A binder at this site had to cover tryptophans and aliphatic side chains while accommodating the lysines, glutamate and amide groups beside them. Burying nonpolar surface usually favors association, but stripping water from a charged or polar group is costly unless the binder supplies a partner for it. The site belonged to a putative CoA-binding domain protein from Heliobacteriaceae, and the binder was a nanobody (VHH). All structures and binding outcomes described here came from computation, and none was measured.

The target sequence, possibly one domain of the full protein, was: MEDLISSMLKQKVWVVAGSFRSEEKWAYKIYRKLKQKGYTVYALNKAVKEVDGDPTYPELKDLPQVPQVINLVTPPEVSRKLVDESKAVGIDYVWFQPGAESAEAIEAAEKAGLKVLHNACVYALHN

The starting nanobody was: EVQLVESGGGLVQPGGSLRLSCAASGFTFGISRMSWVRQAPGKGLEWVAVIEPFLDLIDYVDSVKGRFTISRDNAKKSLYLQMNSLRAEDTAVYYCARDNALSPRSVSGIDVRGQGTLVTVSS

Structure prediction before any mutation:
Amino acid sequence: MEDLISSMLKQKVWVVAGSFRSEEKWAYKIYRKLKQKGYTVYALNKAVKEVDGDPTYPELKDLPQVPQVINLVTPPEVSRKLVDESKAVGIDYVWFQPGAESAEAIEAAEKAGLKVLHNACVYALHN
Amino acid sequence: EVQLVESGGGLVQPGGSLRLSCAASGFTFGISRMSWVRQAPGKGLEWVAVIEPFLDLIDYVDSVKGRFTISRDNAKKSLYLQMNSLRAEDTAVYYCARDNALSPRSVSGIDVRGQGTLVTVSS
């Protein structure tokens, strides 16, 4: 766990998937923090054109380069689809934020050989 | 079993300070998003503060900004709330909580909370 967290945080290129409609959204806060910490970070969103003065990108294939880490701040069903898309474009690390994960999505990512971090409570995943 | 045990509440005069502590067990604390929530007498739960585990993302309800500080110690599996410049309206039972909300500032994602610790701010 600690080794995986450390390995992900050393990666330089990230994408954040989620809502960027206001500064109060977790995806917006995470995006801004990653920028402040010196990461190259892209925002994945189909509905909003801009975040914190930067462009958003509607699809992973539209990104200027393949990120190493995807940070998922999306509902579980959207996260599940993004796991498959992440594998297809060559993203290696999947980080589910709280509330974005499901047993199905985690299992799919692991079976695809992706390196997965999630904050899911064991109780919530297995009920 | 998942347990959260709050402590440090008490009676304090307006303008005073208290430090709340929360001991966590039964889950992986260091990767969990944690919040403080409170319930004033006769009222519903109000979200107070949240702390993310990795990016040092912290947020507060507007009424406590500049007065309260949330912090965590992952080695001790502990969450803290330093409360300064306390006001009568801060009187409430304070709960430590694990937070799975996709959006901050919400009590709807709280999946575990403790029994609470009472803070009374009175002259």

Residues were numbered sequentially along each chain, not by an antibody scheme. In the starting model, the binder's R33 in CDR1, V50, E52 and L57 in CDR2, and P104 in CDR3 all gathered around target W26, a helical residue. Binder F54 and L55 covered nearby nonpolar side chains, and binder D59 formed a salt bridge with target K29. Each variant was built on and compared with the baseline, meaning the best design up to that point. All swaps were in the binder.

The CDR2 swap L55Y was predicted to bind more weakly than the starting design. Leucine had rested against target I30, K33 and L34 along a helix, and the tyrosine variant could not be placed reliably on the target. A larger ring carrying a hydroxyl may have been hard to fit against this mostly hydrocarbon surface. L55 was retained.

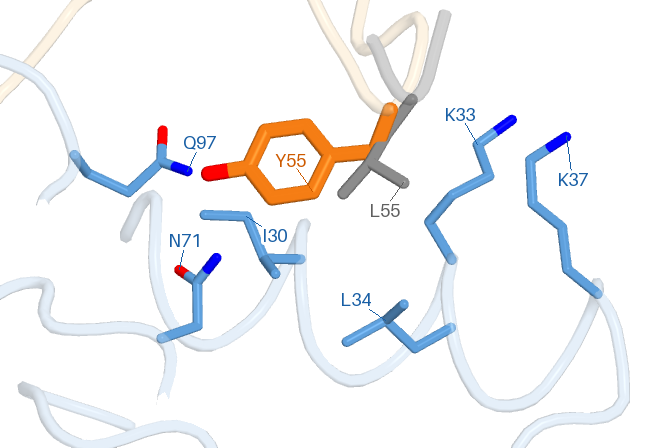
L55Y is overlaid on the starting pose, with the old side chain in gray, the new one in orange, and target residues including I30, K33 and L34 in blue. Here and below, any dashes link polar atoms that lie close in one sampled model; the description keeps to bonds found in a majority of the models.

With L57I, also in CDR2, predicted binding was improved. Isoleucine touched the same target residues as leucine had, W26, K29, I30 and K33, while in CDR3 binder L102 gained a contact with target V73. The two side chains are isomers, so shape was the likely explanation: branching next to the backbone may have fitted the helix better or steadied the loop. This variant became the baseline.

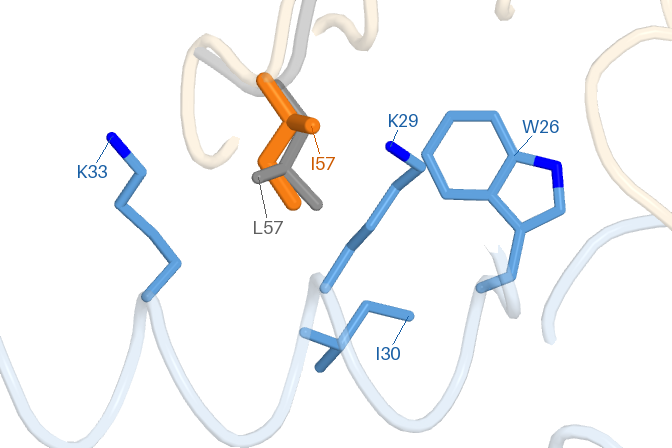
L57I is shown with target W26, K29, I30 and K33.

T28N, in CDR1, was predicted to be neutral. Threonine had only grazed target M1, and asparagine made no consistent contact with the target. Elsewhere, binder D59 added packing against target K29. One small polar residue apparently served as well as another at this edge of the interface, and the baseline kept T28.

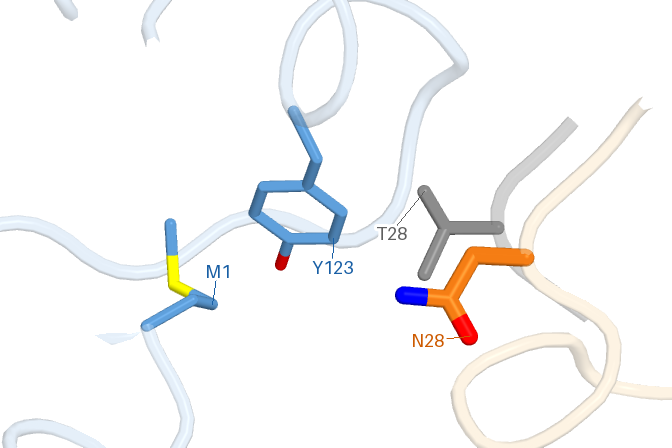
T28N is shown with target M1 and Y123.

A variant combining T28F and R33F in CDR1 was predicted to bind far more weakly. T28 had been peripheral, whereas R33 had lain against target W26 and P98. With phenylalanine at both positions, no dependable model of the complex emerged. Arginine can lay its flat, charged end against a tryptophan ring, and a shorter, rigid phenylalanine may have been a poor substitute. Either swap could have caused the loss, however, and both were dropped.

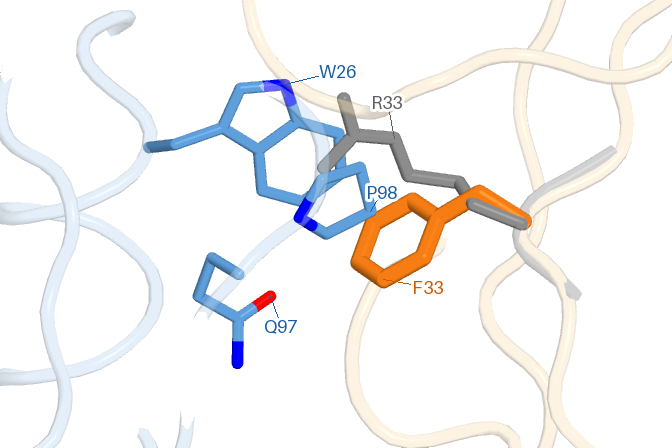
R33F is superimposed on the baseline pose beside target W26, Q97 and P98.

Predicted binding was essentially unchanged when L55F in CDR2 was paired with P104N in CDR3. In the baseline, L55 touched target I30, K33, L34 and K37. Phenylalanine kept I30 and L34 but exchanged the lysines for W14 and W95. P104 had lain against target E24, K25, W26 and K29, while asparagine packed against W26 and K29 and formed a hydrogen bond from its backbone to that of E24. Binder D56 also gained a salt bridge with target K37, and binder F54 lost contact with target L117.

These gains and losses may have cancelled. The tolerance of phenylalanine suggested that the hydroxyl had been part of the trouble with L55Y, although the accompanying swap and the different baseline left that uncertain. Neither swap was carried forward.

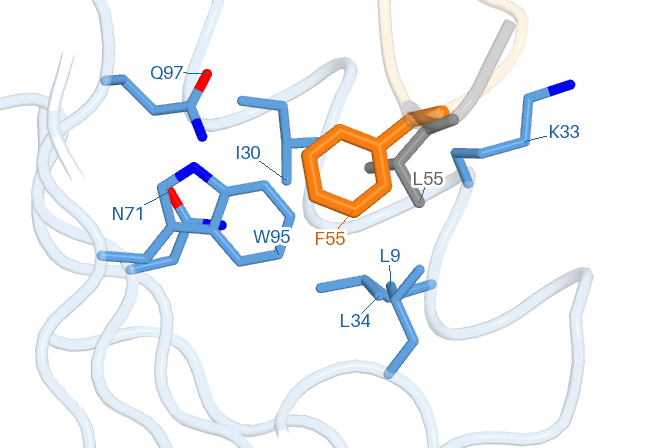
L55F is shown among target residues including I30, K33, L34 and W95.

E52D, in CDR2, was predicted to destabilize the complex severely. Glutamate had packed against target W26, and the aspartate variant had no well-defined binding position. Because the swap preserved the charge and removed just a methylene, reach or geometry probably mattered here. Even a conservative swap can move a carboxylate away from its partners and shorten the hydrocarbon available for packing. E52 stayed.

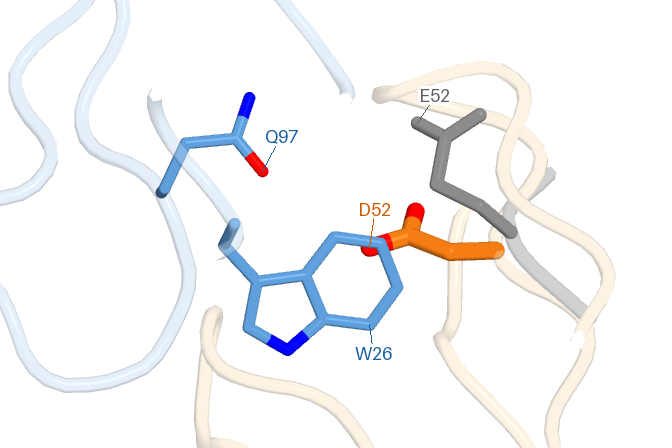
E52D is overlaid on the baseline pose near target W26 and Q97.

Together, the CDR3 swaps L102V and P104R greatly reduced predicted binding. L102 had contacted target V73, T74 and P75, and P104 had covered E24, K25, W26 and K29. The new model was too uncertain to assign contacts. Valine may have fallen short of the surface that leucine reached, while arginine removed proline's backbone constraint and introduced a positive charge near the target's lysines. The effects could not be separated, and the baseline stood.

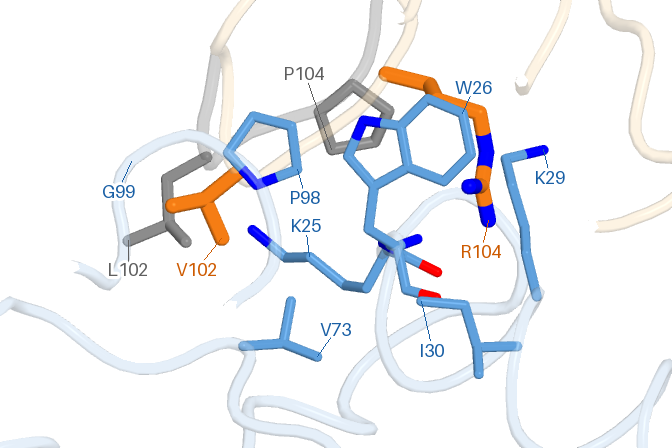
L102V and P104R are placed on the baseline pose with target residues including K25, W26, K29 and V73.

P104F on its own was predicted to be deleterious. Phenylalanine still touched target E24, W26 and K29 and added a main-chain hydrogen bond with E24, but it lacked proline's contact with K25. Asparagine had also lost that contact and gained that bond in a neutral variant, so those changes alone did not explain the result. The bulky ring may simply have suited the loop less well than a compact residue. Proline was kept.

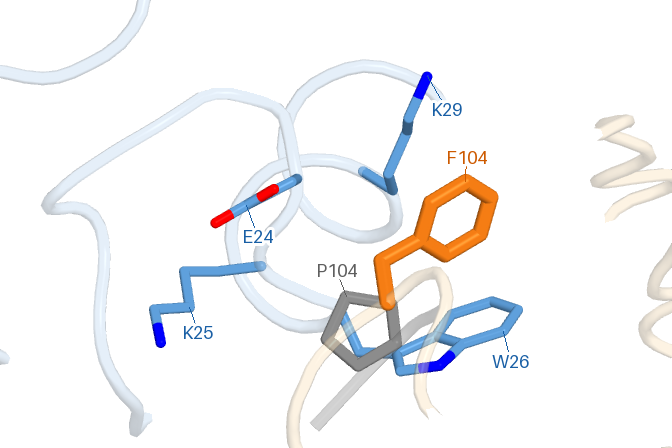
P104F is shown with target E24, K25, W26 and K29.

The variant carrying I31E in CDR1 and I57V in CDR2 was predicted to bind much more weakly. I31 had packed against target M1, and I57 against W26, K29, I30 and K33, but the variant settled into no reliable arrangement. Glutamate put a charge where a nonpolar contact had been, and valine trimmed a carbon from a well-surrounded side chain. Either could plausibly have been costly, and neither was adopted.

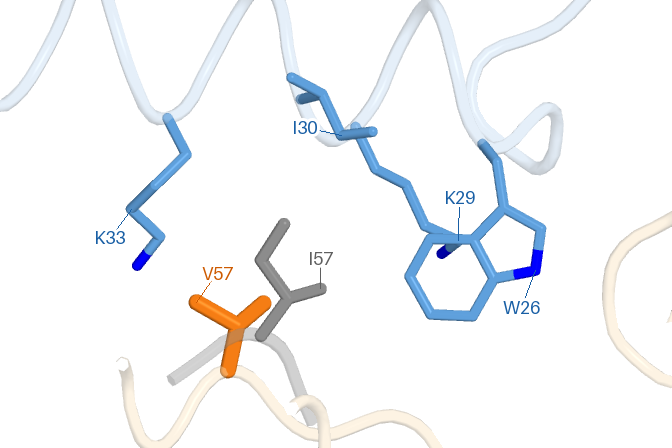
I57V is superimposed on the baseline pose with target W26, K29, I30 and K33.

Combining N100V with P104R in CDR3 was predicted to be strongly deleterious. N100 had rested against target P98, and P104 against the patch around W26; what replaced those contacts could not be modelled with confidence. Both variants containing P104R had now fared badly, which cast suspicion on the arginine. It was never tested alone, though, and loss of the asparagine's amide could also have contributed. The baseline was left as it was.

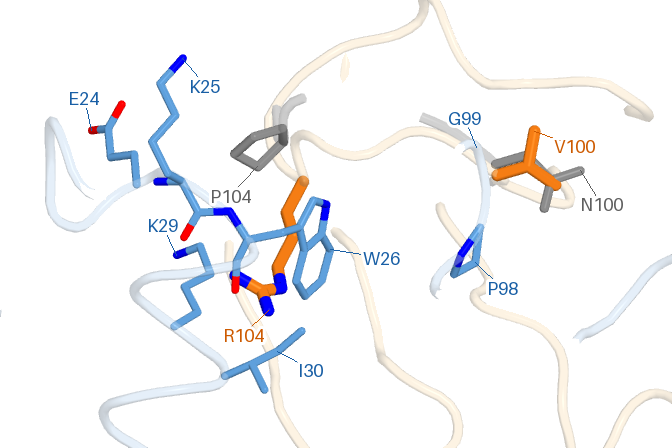
N100V and P104R are overlaid on the baseline pose with target residues including E24, W26, K29 and P98.

The single CDR1 swap R33V sharply reduced predicted binding. Arginine had spanned target W26 and P98, and with valine the nanobody's placement became uncertain. This time the loss could be assigned to position 33. Valine has neither arginine's length nor its charge, and a need for those features would also fit the earlier variant containing R33F. R33 was retained.

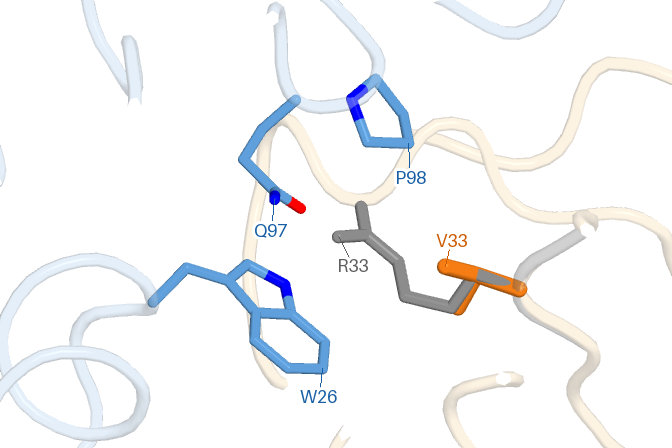
R33V is placed on the baseline pose next to target W26, Q97 and P98.

R98G, at the base of CDR3, was predicted to destabilize the complex greatly. Binder R98 had made no persistent contact with the target, and the variant gave no trustworthy pose, so interface contacts did not explain the outcome. An arginine at this position often supports neighboring antibody loops, and glycine may have removed that support while loosening the backbone. The swap was discarded.

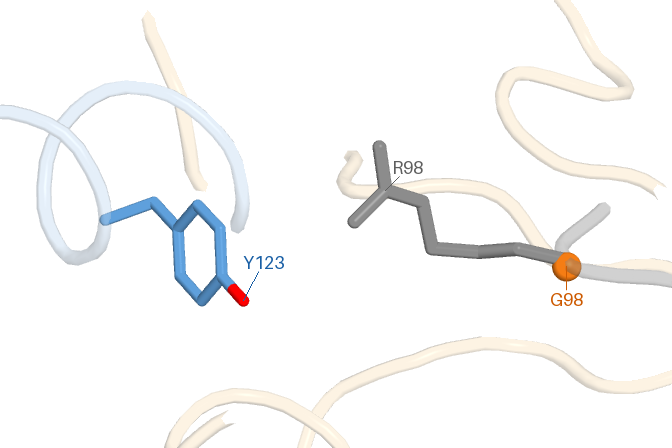
R98G is overlaid on the baseline pose with target Y123.

With T28L in CDR1, the nanobody was predicted to bind far more weakly. The variant lacked a reliable pose, and threonine's glancing contact with target M1 seemed too slight to account for that. Asparagine had been tolerated here, whereas leucine and the pair containing phenylalanine had not. The pattern suggested a preference for a small polar residue, perhaps for the sake of the loop's shape. T28 remained.

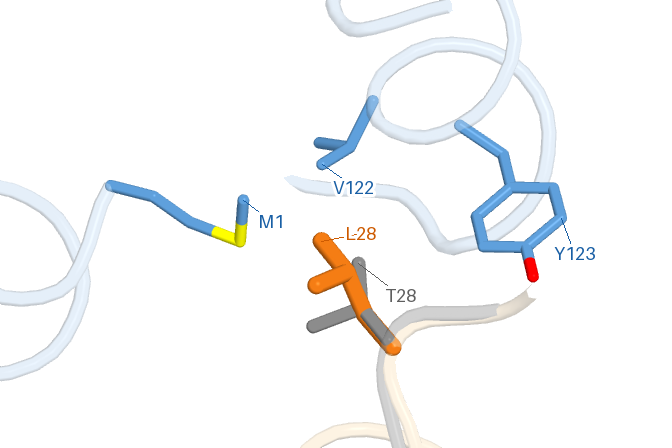
T28L is superimposed on the baseline pose near target M1, V122 and Y123.

The CDR2 variant F54I was predicted to bind much more tightly. Phenylalanine had contacted target I5, W95 and L117. Isoleucine kept I5 and W95 and exchanged L117, on a strand, for L9, on the same helix as I5. Binder D56 gained a backbone hydrogen bond with target K33, while binder L102 lost its contacts with target V73 and T74.

A smaller, branched side chain may have seated better in this hydrophobic patch and let the rest of CDR2 settle against the target. Fit appeared to count for more than sheer nonpolar size. F54I joined L57I in the baseline.

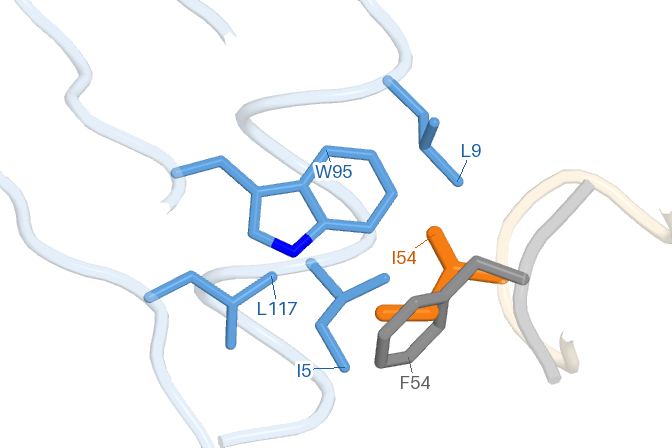
F54I is shown with target I5, L9, W95 and L117.

S32N in CDR1 together with V50L in CDR2 was predicted to stabilize the complex. Serine had only brushed target N119, a loop residue, whereas the longer asparagine formed a hydrogen bond with it. Leucine lay against target W26, as valine had, with more hydrocarbon to offer the ring. Binder D56 gained a salt bridge with target K37, and binder A101 a backbone hydrogen bond with target W26. In exchange, binder E52, L55 and I57 lost their packing against target W26, I30 and K29, respectively.

The new polar interactions may have outweighed the lost packing, but neither swap could be credited individually. Both were carried into the baseline.

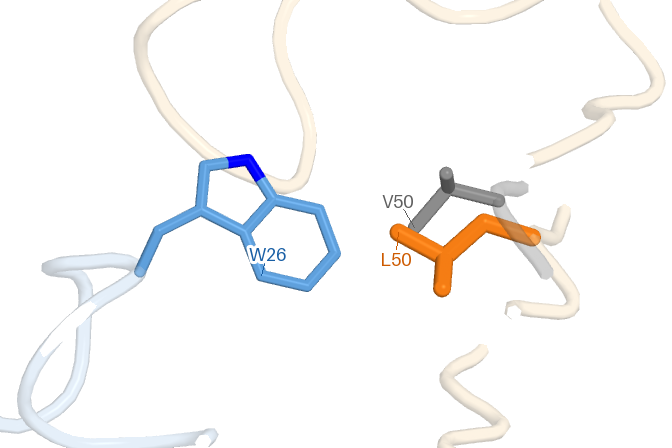
V50L is shown beside target W26.

L50M left predicted binding about the same. Methionine took over leucine's packing against target W26. Binder I31 picked up a contact with target M1, and binder R105 no longer sat close to the like charge of target K29, but binder I57 lost contact with W26. Position 50 seemed to accept either of these similarly sized nonpolar residues, and leucine was kept.

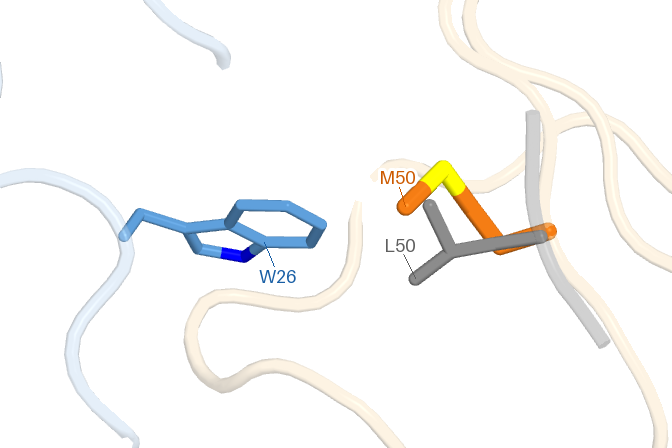
L50M is shown beside target W26.

The best design overall carried S32N, V50L, F54I and L57I. It was predicted to bind much more tightly than the starting nanobody, and its interface was modelled with confidence.

Its sequence was: EVQLVESGGGLVQPGGSLRLSCAASGFTFGINRMSWVRQAPGKGLEWVALIEPILDIIDYVDSVKGRFTISRDNAKKSLYLQMNSLRAEDTAVYYCARDNALSPRSVSGIDVRGQGTLVTVSS

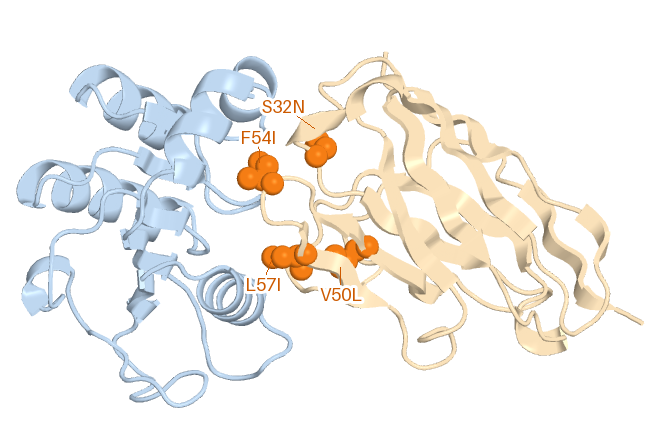
The whole final complex is shown with the target in pale blue, the binder in pale orange, and the side chains that differ from the start as orange spheres.

Taken together, the predictions favored a binder that surrounded target W26 and fitted aliphatic CDR2 side chains to the adjoining nonpolar surface. Around W26, that meant arginine at binder position 33, leucine or methionine at 50, isoleucine at 57 and a compact residue such as proline at 104. Isoleucine was strongly preferred to phenylalanine at 54, facing target I5, L9 and W95, with leucine at 55 covering L34 and W95. Polar partners completed the modelled interface: binder N32 and I31 hydrogen-bonded with target N119, and binder D56, D59 and R105 formed salt bridges with target K37, K29 and E24, respectively.

The predictions disfavored shortening binder R33 to valine or E52 to aspartate, and placing tyrosine at 55 or phenylalanine at 104. Arginine at 104 was also suspect, though only from paired swaps. They further favored keeping binder R98 and a small polar residue at 28, even though those positions made little or no contact with the target.